Changing a minibinder against a BrnT family toxin

The target is a BrnT family toxin from Hyphomicrobiales.

Target sequence: MPMPELCFEWDATKNETNIAKHRISFPTVARAMVEKPYLSLRSDRGGEERHVSIIEIQGKLFAVIHVQRGEAIRIISARRARKDEEQQYRALFAR

Starting binder sequence: DPRRDITVVIDIYPDGLRVYIYNGNGELIAVFLARDFDEAVDRIIRILRRIDGVSTVRFEFRRRQ

The two are predicted to dock like this:
């Protein structure tokens, strides 16, 4: 059985800004994306595959903006999910 | 500058984590054990903050059976 290699990347300065603004680090987001199911909404932009993923972290729902970069998921930002994003997540997972 | 590109390899065991940190030249900067992810992240962030000019950070997760 091939062992899955899950790879994430980000800009170090953006991680620090995200911690200051939203109180969540990209390492924590990456761990959650490895361990938990999440809703991913595709939103291509300028020829780059872009996603907004809604995931529960520490009892709260976050919206994670990311793009595919080769084999890696590049994390751009992570913020608290909006009410409409939370409703979409709950419709999928809380049944 | 590849020395500013950091790769963190995280081996996940049932009872803890083993963390390796490399720069873009393949040099091992640190290795440590952590009992859980919160401990690992705290240590990773502290280590990275002491490295001047870190640009790109990459995390690789591997589950150990």

All structures here are computed, and every shift in binding reflects a model's assessment of the variant's interface, not a measurement.

Round 1 makes Arg49Leu and Phe61Leu in the binder. Arg49, on the helix, forms a salt bridge with target Glu16. Phe61, on strand 4, shares a backbone hydrogen bond with target Leu6 and rests against target Phe8, Ala30, Arg31 and Val34. Predicted binding is greatly reduced, so the starting sequence remains the working design. The variant cannot be placed reliably on the target; losing the charge pair, the broad ring or both may be responsible.

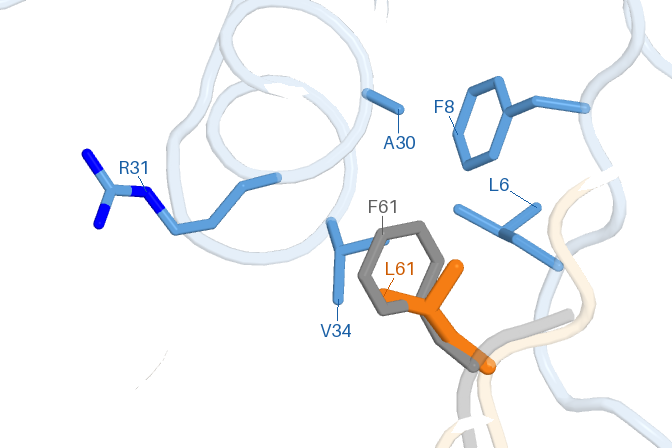
Phe61Leu near target Leu6, Phe8, Ala30, Arg31 and Val34, with the old side chain gray, the new one orange and target residues blue. The close-ups each come from a single predicted structure, whose polar contacts are dashed; only those that persist from model to model count as bonds in the text.

Round 2 combines Phe37Thr, Arg49Val and Val54Phe. On the binder's helix, Phe37 lies against target Pro27 and Arg31, and Arg49 pairs with target Glu16; loop residue Val54 meets target Ala12. The result is a large reduction in predicted binding, with no dependable bound arrangement. Short threonine and valine may fail to reach the helix's former partners, though the bulkier loop could also matter.

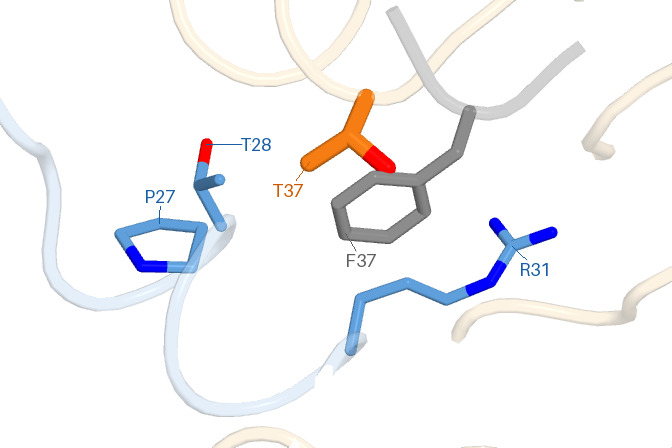
Phe37Thr beside target Pro27, Thr28 and Arg31.

Round 3 tries Val57Thr and Phe61Tyr on strand 4. Val57 bonds to the backbone of target Trp10 and contacts both it and Ala12, while Phe61 covers the patch around target Phe8 and Val34. Predicted binding is sharply reduced, and the binder's placement is uncertain. Each change adds a hydroxyl, which is probably costly to bury against these largely nonpolar surfaces.

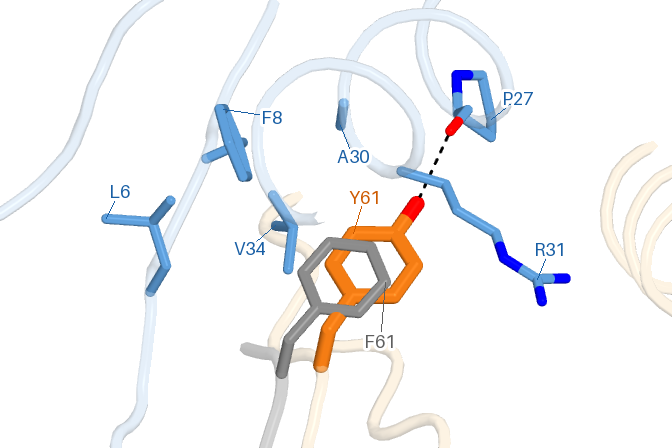
Phe61Tyr among target Leu6, Phe8, Pro27, Ala30, Arg31 and Val34.

Round 4 brings Ile12Glu, Phe37Tyr and Phe59Tyr. Ile12, on strand 1, grazes target Glu35. Phe37 contacts target Pro27 and Arg31, and Phe59, on strand 4, bonds to the backbone of target Phe8 and leans on Trp10 and Pro27. Predicted binding is reduced. Yet Glu12 gains a salt bridge to target Arg31, Tyr37 a hydrogen bond to the target Pro27 backbone, and Tyr59 packing against target Phe8. Repulsion between Glu12 and target Glu35, or the cost of burying polar groups, may outweigh these gains.

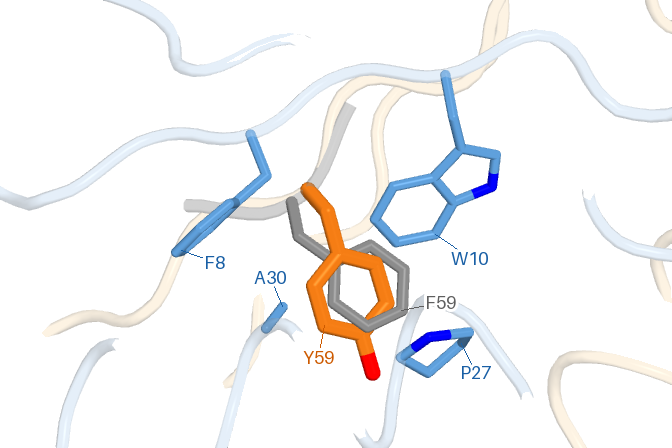
Phe59Tyr with target Phe8, Trp10, Pro27 and Ala30.

Round 5 introduces Ser55Leu, Arg58Tyr and Arg64Glu. Loop residue Ser55 makes a backbone hydrogen bond with target Ala12; on strand 4, Arg58 contacts target Cys7 and Arg64 brushes target Met3. Together the changes greatly reduce predicted binding. No trustworthy complex emerges, so contacts cannot show whether the larger loop residue or the loss of the arginines matters more.

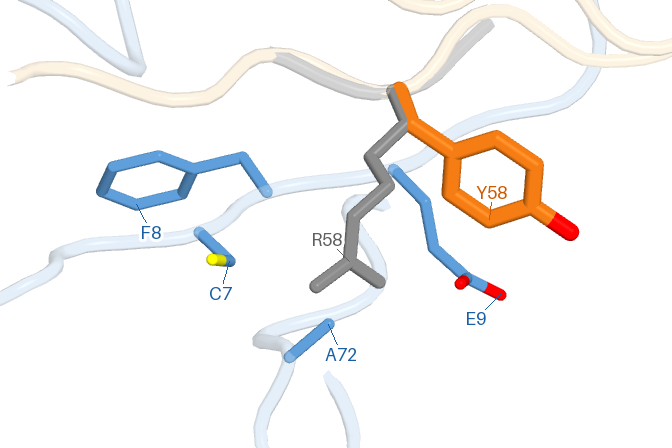
Arg58Tyr, overlaid on the earlier design's pose, near target Cys7, Phe8, Glu9 and Ala72.

Round 6 makes Arg62Gln and Arg64Gln at the end of strand 4, where both arginines only skim target Met3. Predicted binding is strongly reduced. Neither glutamine holds a lasting contact, but the loss of such faint contacts does not explain so large an effect.

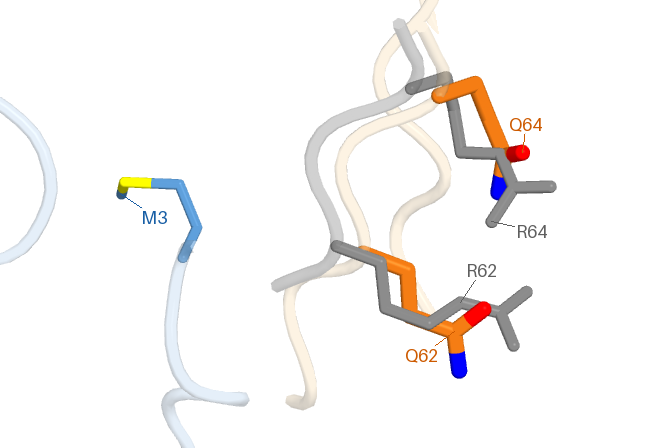
Arg62Gln and Arg64Gln with target Met3.

Round 7 tests Phe37Met, Gly53Asn and Phe61Ile. Phe37 sits on target Pro27 and Arg31, loop residue Gly53 has no regular partner, and Phe61 covers target Phe8, Ala30, Arg31 and Val34. This combination leaves predicted binding much reduced. Met37 retains only target Arg31, and Ile61 packs only against target Phe8 while bonding to the backbone of Glu5 and Leu6. Binder Ile45 picks up target Pro27, but binder Arg49 loses its salt bridge, suggesting an unfavorable shift across the interface.

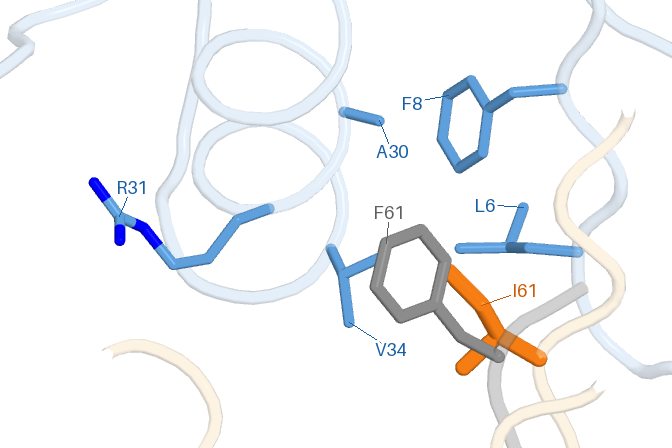
Phe61Ile near target Leu6, Phe8, Ala30, Arg31 and Val34.

Round 8 combines Ile45Leu, Phe59Leu and Phe61Ile. Helix residue Ile45 grazes target Ile19 and Ser25, Phe59 contacts target Trp10 and Pro27, and Phe61 occupies the patch around target Ala30. Predicted binding is improved, and this becomes the working design. Both strand positions keep their backbone bonds, with Leu59 against target Trp10 and Ile61 against target Ala30 and Val34. Leu45 lightly touches target Asn15, Glu16, Ile19 and Ser25. Smaller hydrophobic side chains may let strand and helix settle together, but Phe61Ile also appears in round 7, so its company seems to matter.

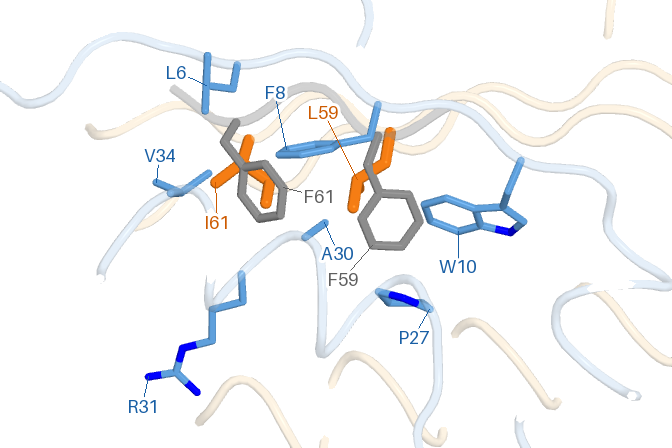
Phe61Ile and Phe59Leu with target Leu6, Phe8, Trp10, Pro27, Ala30, Arg31 and Val34.

Round 9 tries Val41Ile and Ser55Gly. Val41, on the helix, rests on target Pro27, and Ser55 bonds to the backbone of target Ala12. The pair improves predicted binding and is carried into the working design. Ile41 reaches target Thr28 as well as Pro27, Gly55 preserves the backbone bond, and binder Thr56 now contacts target Glu9. Isoleucine's extra carbon may fill a gap, and glycine may ease the turn into the strand; their contributions cannot be separated.

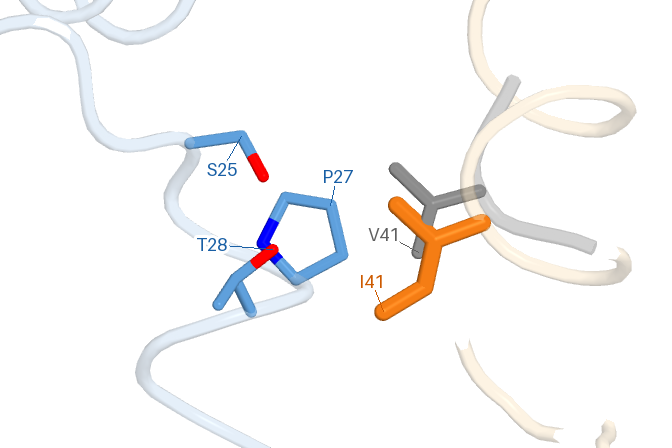
Val41Ile beside target Ser25, Pro27 and Thr28.

Round 10 makes Asp42Glu and Glu60Ile. Helix residue Asp42 has no consistent target contact, while Glu60, on strand 4, lies against target Cys7. Predicted binding is essentially unchanged, and neither change is kept. Glu42 finds no partner and Ile60 only brushes target Glu5, Leu6 and Cys7, suggesting that the original side chains contribute little.

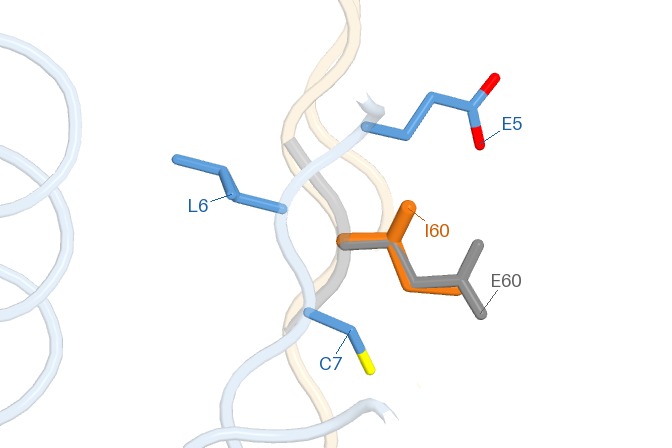
Glu60Ile near target Glu5, Leu6 and Cys7.

Round 11 brings Asp1Leu at the binder's amino terminus, Asp11Asn on strand 1 and Arg46Ala on the helix. None of the original residues steadily engages the target. Predicted binding stays about level, and the working design stands. The replacements make no lasting contacts either, which probably explains why removing these charges matters so little.

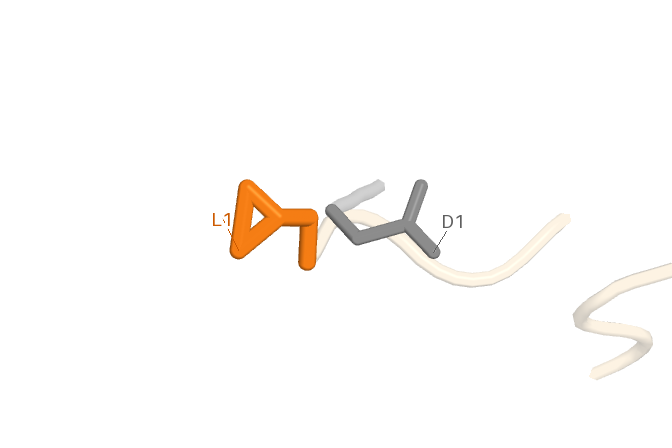
Asp1Leu, with no target residue near enough to draw.

Round 12 tests Ile29Leu, Phe37Met and Glu60Ile. Ile29, on strand 3, lacks a target partner; Phe37 now rests on target Arg31, and Glu60 on target Cys7. There is no appreciable change in predicted binding, and the set is dropped. Met37 keeps target Arg31, which binder Ile41 also reaches, and Ile60 shifts to target Glu5. Flexible, nonpolar methionine appears able to stand in for the ring here.

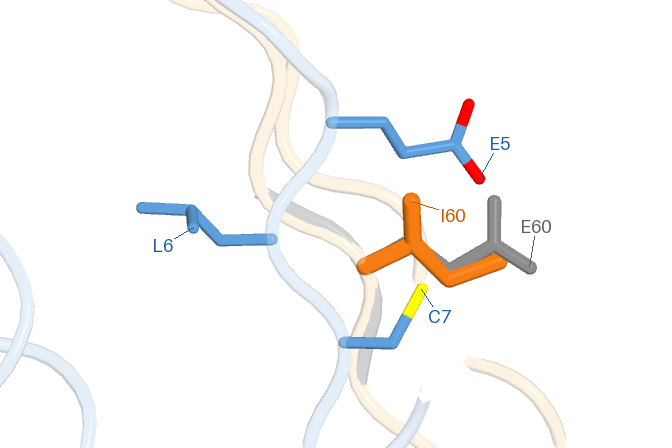
Glu60Ile alongside target Glu5, Leu6 and Cys7.

Round 13 joins Glu27Arg, in a binder loop, to Ile29Leu and Glu60Ile. Of the original residues, only Glu60 has a regular partner, target Cys7. Predicted binding is about the same, so nothing is adopted. Ile60 lies against target Glu5 and Cys7, while Arg27 and Leu29 stay out of the interface, where even a charge reversal seems to go unnoticed.

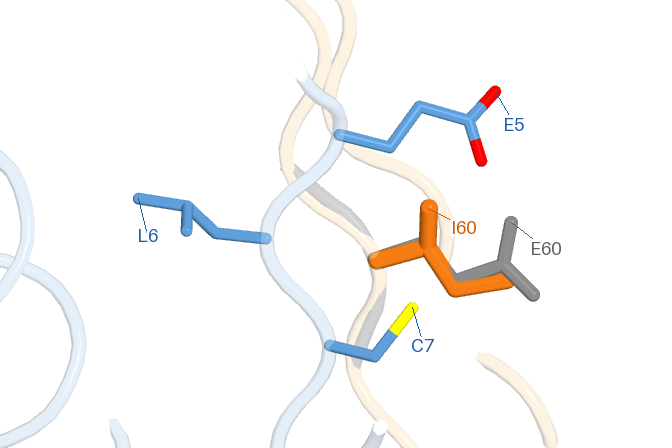
Target Glu5, Leu6 and Cys7 around the binder's Glu60Ile.

Round 14 makes Asp38Pro, Arg49Gln and Arg62Gln. In the working design, helix residues Asp38 and Arg49 form salt bridges with target Arg31 and Glu16 respectively, and Arg62 grazes target Glu5. A large reduction in predicted binding follows. Pro38 scarcely reaches target Arg31 and Gln49 loses contact, while Gln62 still grazes target Glu5. The missing charge pairs are a likely cause, and proline may also disturb the helix.

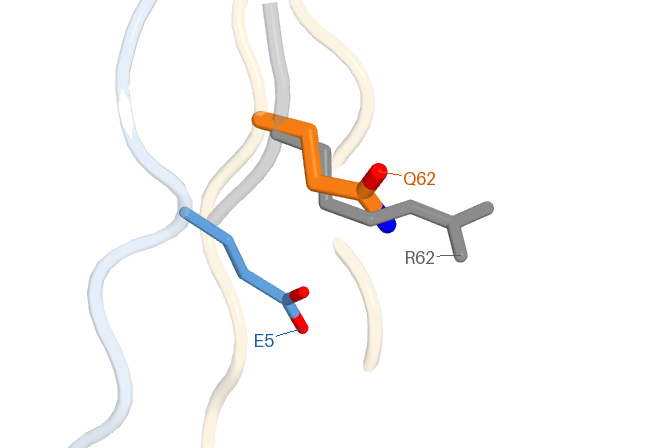
Arg62Gln near target Glu5.

Round 15 combines Phe37Met, Gly53Asn and Glu60Ile. Phe37 contacts target Arg31, Gly53 has no stable partner, and Glu60 contacts target Cys7. Predicted binding is effectively unchanged, and the working design is retained. Met37 holds target Arg31, Asn53 remains unengaged, Ile60 meets target Glu5, and binder Arg58 leaves target Cys7. The first two changes also occur in round 7, so that loss probably depends on the surrounding sequence.

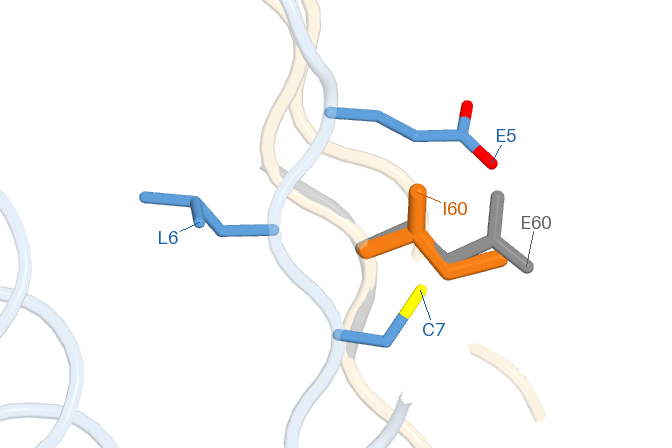
Glu60Ile with target Glu5, Leu6 and Cys7.

Round 16 alters strand 4 with Val57Ala, Leu59Val and Glu60Pro. Val57 sits against target Trp10 and Ala12, Leu59 against target Phe8 and Trp10, and Glu60 against target Cys7. Predicted binding is greatly reduced. The backbone bonds survive and binder Ile61 gains target Phe8, but Ala57 no longer packs against target Ala12, nor Val59 against target Phe8. The shorter side chains probably leave gaps, and Pro60, though still on target Cys7, may strain the strand.

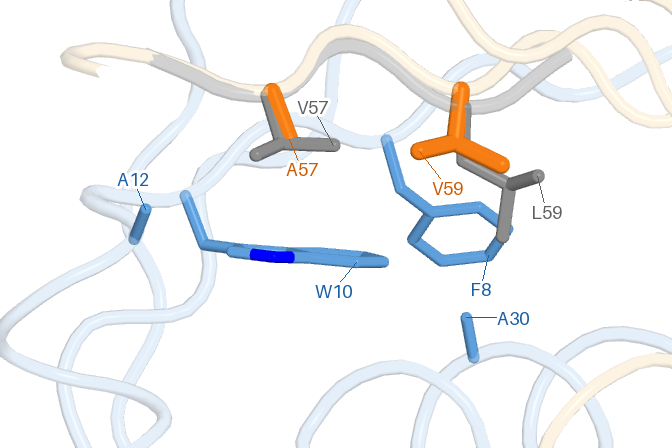
Leu59Val and Val57Ala beside target Phe8, Trp10, Ala12 and Ala30.

Round 17 introduces Asp38Phe, Thr56Arg and Arg58Tyr. Asp38 pairs with target Arg31, while strand residues Thr56 and Arg58 contact target Glu9 and Cys7 respectively. These changes sharply reduce predicted binding. Arg56 forms salt bridges with target Glu9 and Asp11 but approaches the positive target Arg74, and Tyr58 moves to target Glu9. On the helix, Phe38 has no partner and Leu45 loses the contact it has acquired with target Pro27. A loosened helix and charge repulsion may outweigh the new bridges.

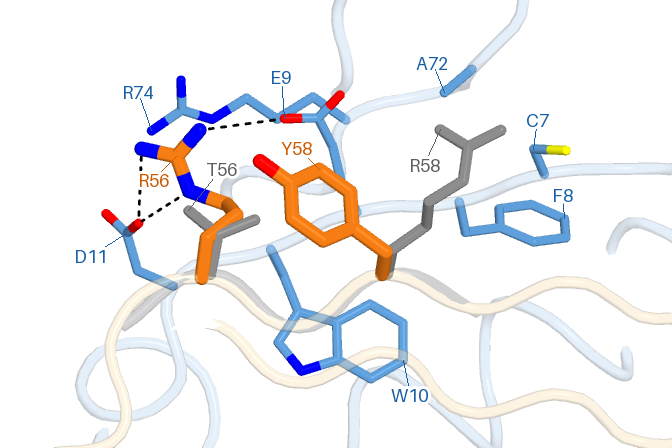
Thr56Arg and Arg58Tyr near target residues including Cys7, Glu9, Trp10, Asp11 and Arg74.

Round 18 tries Val54Gly, Val57Ala and Glu60Arg. Both valines contact target Ala12, Val57 also meets target Trp10, and Glu60 rests on target Cys7. Predicted binding is reduced. Gly54 only skims target Asp11, Ala12 and Thr13, and Ala57 keeps just target Trp10. Arg60 contacts target Cys7 as binder Arg58 lets go. Thinner hydrophobic cover over target Ala12 is a plausible cause, despite new helix contacts with target Ser25 and Arg31.

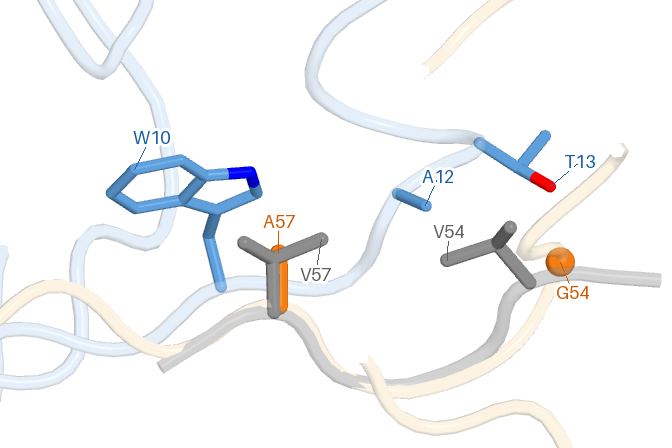
Val57Ala and Val54Gly with target Trp10, Ala12 and Thr13.

The best design is the one from round 9, carrying Val41Ile, Ile45Leu, Ser55Gly, Phe59Leu and Phe61Ile. Its predicted binding is greatly improved over the start, and its interface is modelled with confidence.

Final binder sequence: DPRRDITVVIDIYPDGLRVYIYNGNGELIAVFLARDFDEAIDRILRILRRIDGVGTVRLEIRRRQ

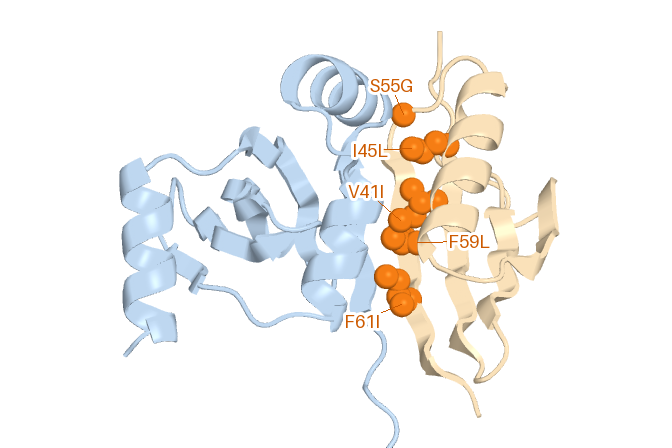
The whole final complex, with the target pale blue, the binder pale orange and side chains that differ from the start as orange spheres.

The predictions favor a binder that pairs with the target's strand, with backbone hydrogen bonds from binder positions 55, 57, 59 and 61 to target Ala12, Trp10, Phe8 and Leu6 respectively. The preferred combination has glycine at 55 and medium-sized nonpolar side chains around it: Val54, Val57, Leu59 and Ile61. On the binder's helix, Ile41 and Leu45 cover target Pro27, flanked by Asp38 and Arg49, whose charges complement target Arg31 and Glu16. In this setting, binder position 37 accepts phenylalanine or methionine, and position 60 glutamate or isoleucine.

The predictions disfavor variants that remove those helix charges, trim the binder's side chains at 54, 57 or 59 further, or bring hydroxyls or proline into the strand's central stretch, although all these changes come in combinations. Replacing binder Arg62 and Arg64 together is also unfavorable, for reasons the contacts leave open. New salt bridges do not guarantee better predicted binding, particularly when the added charge also lands beside a like one.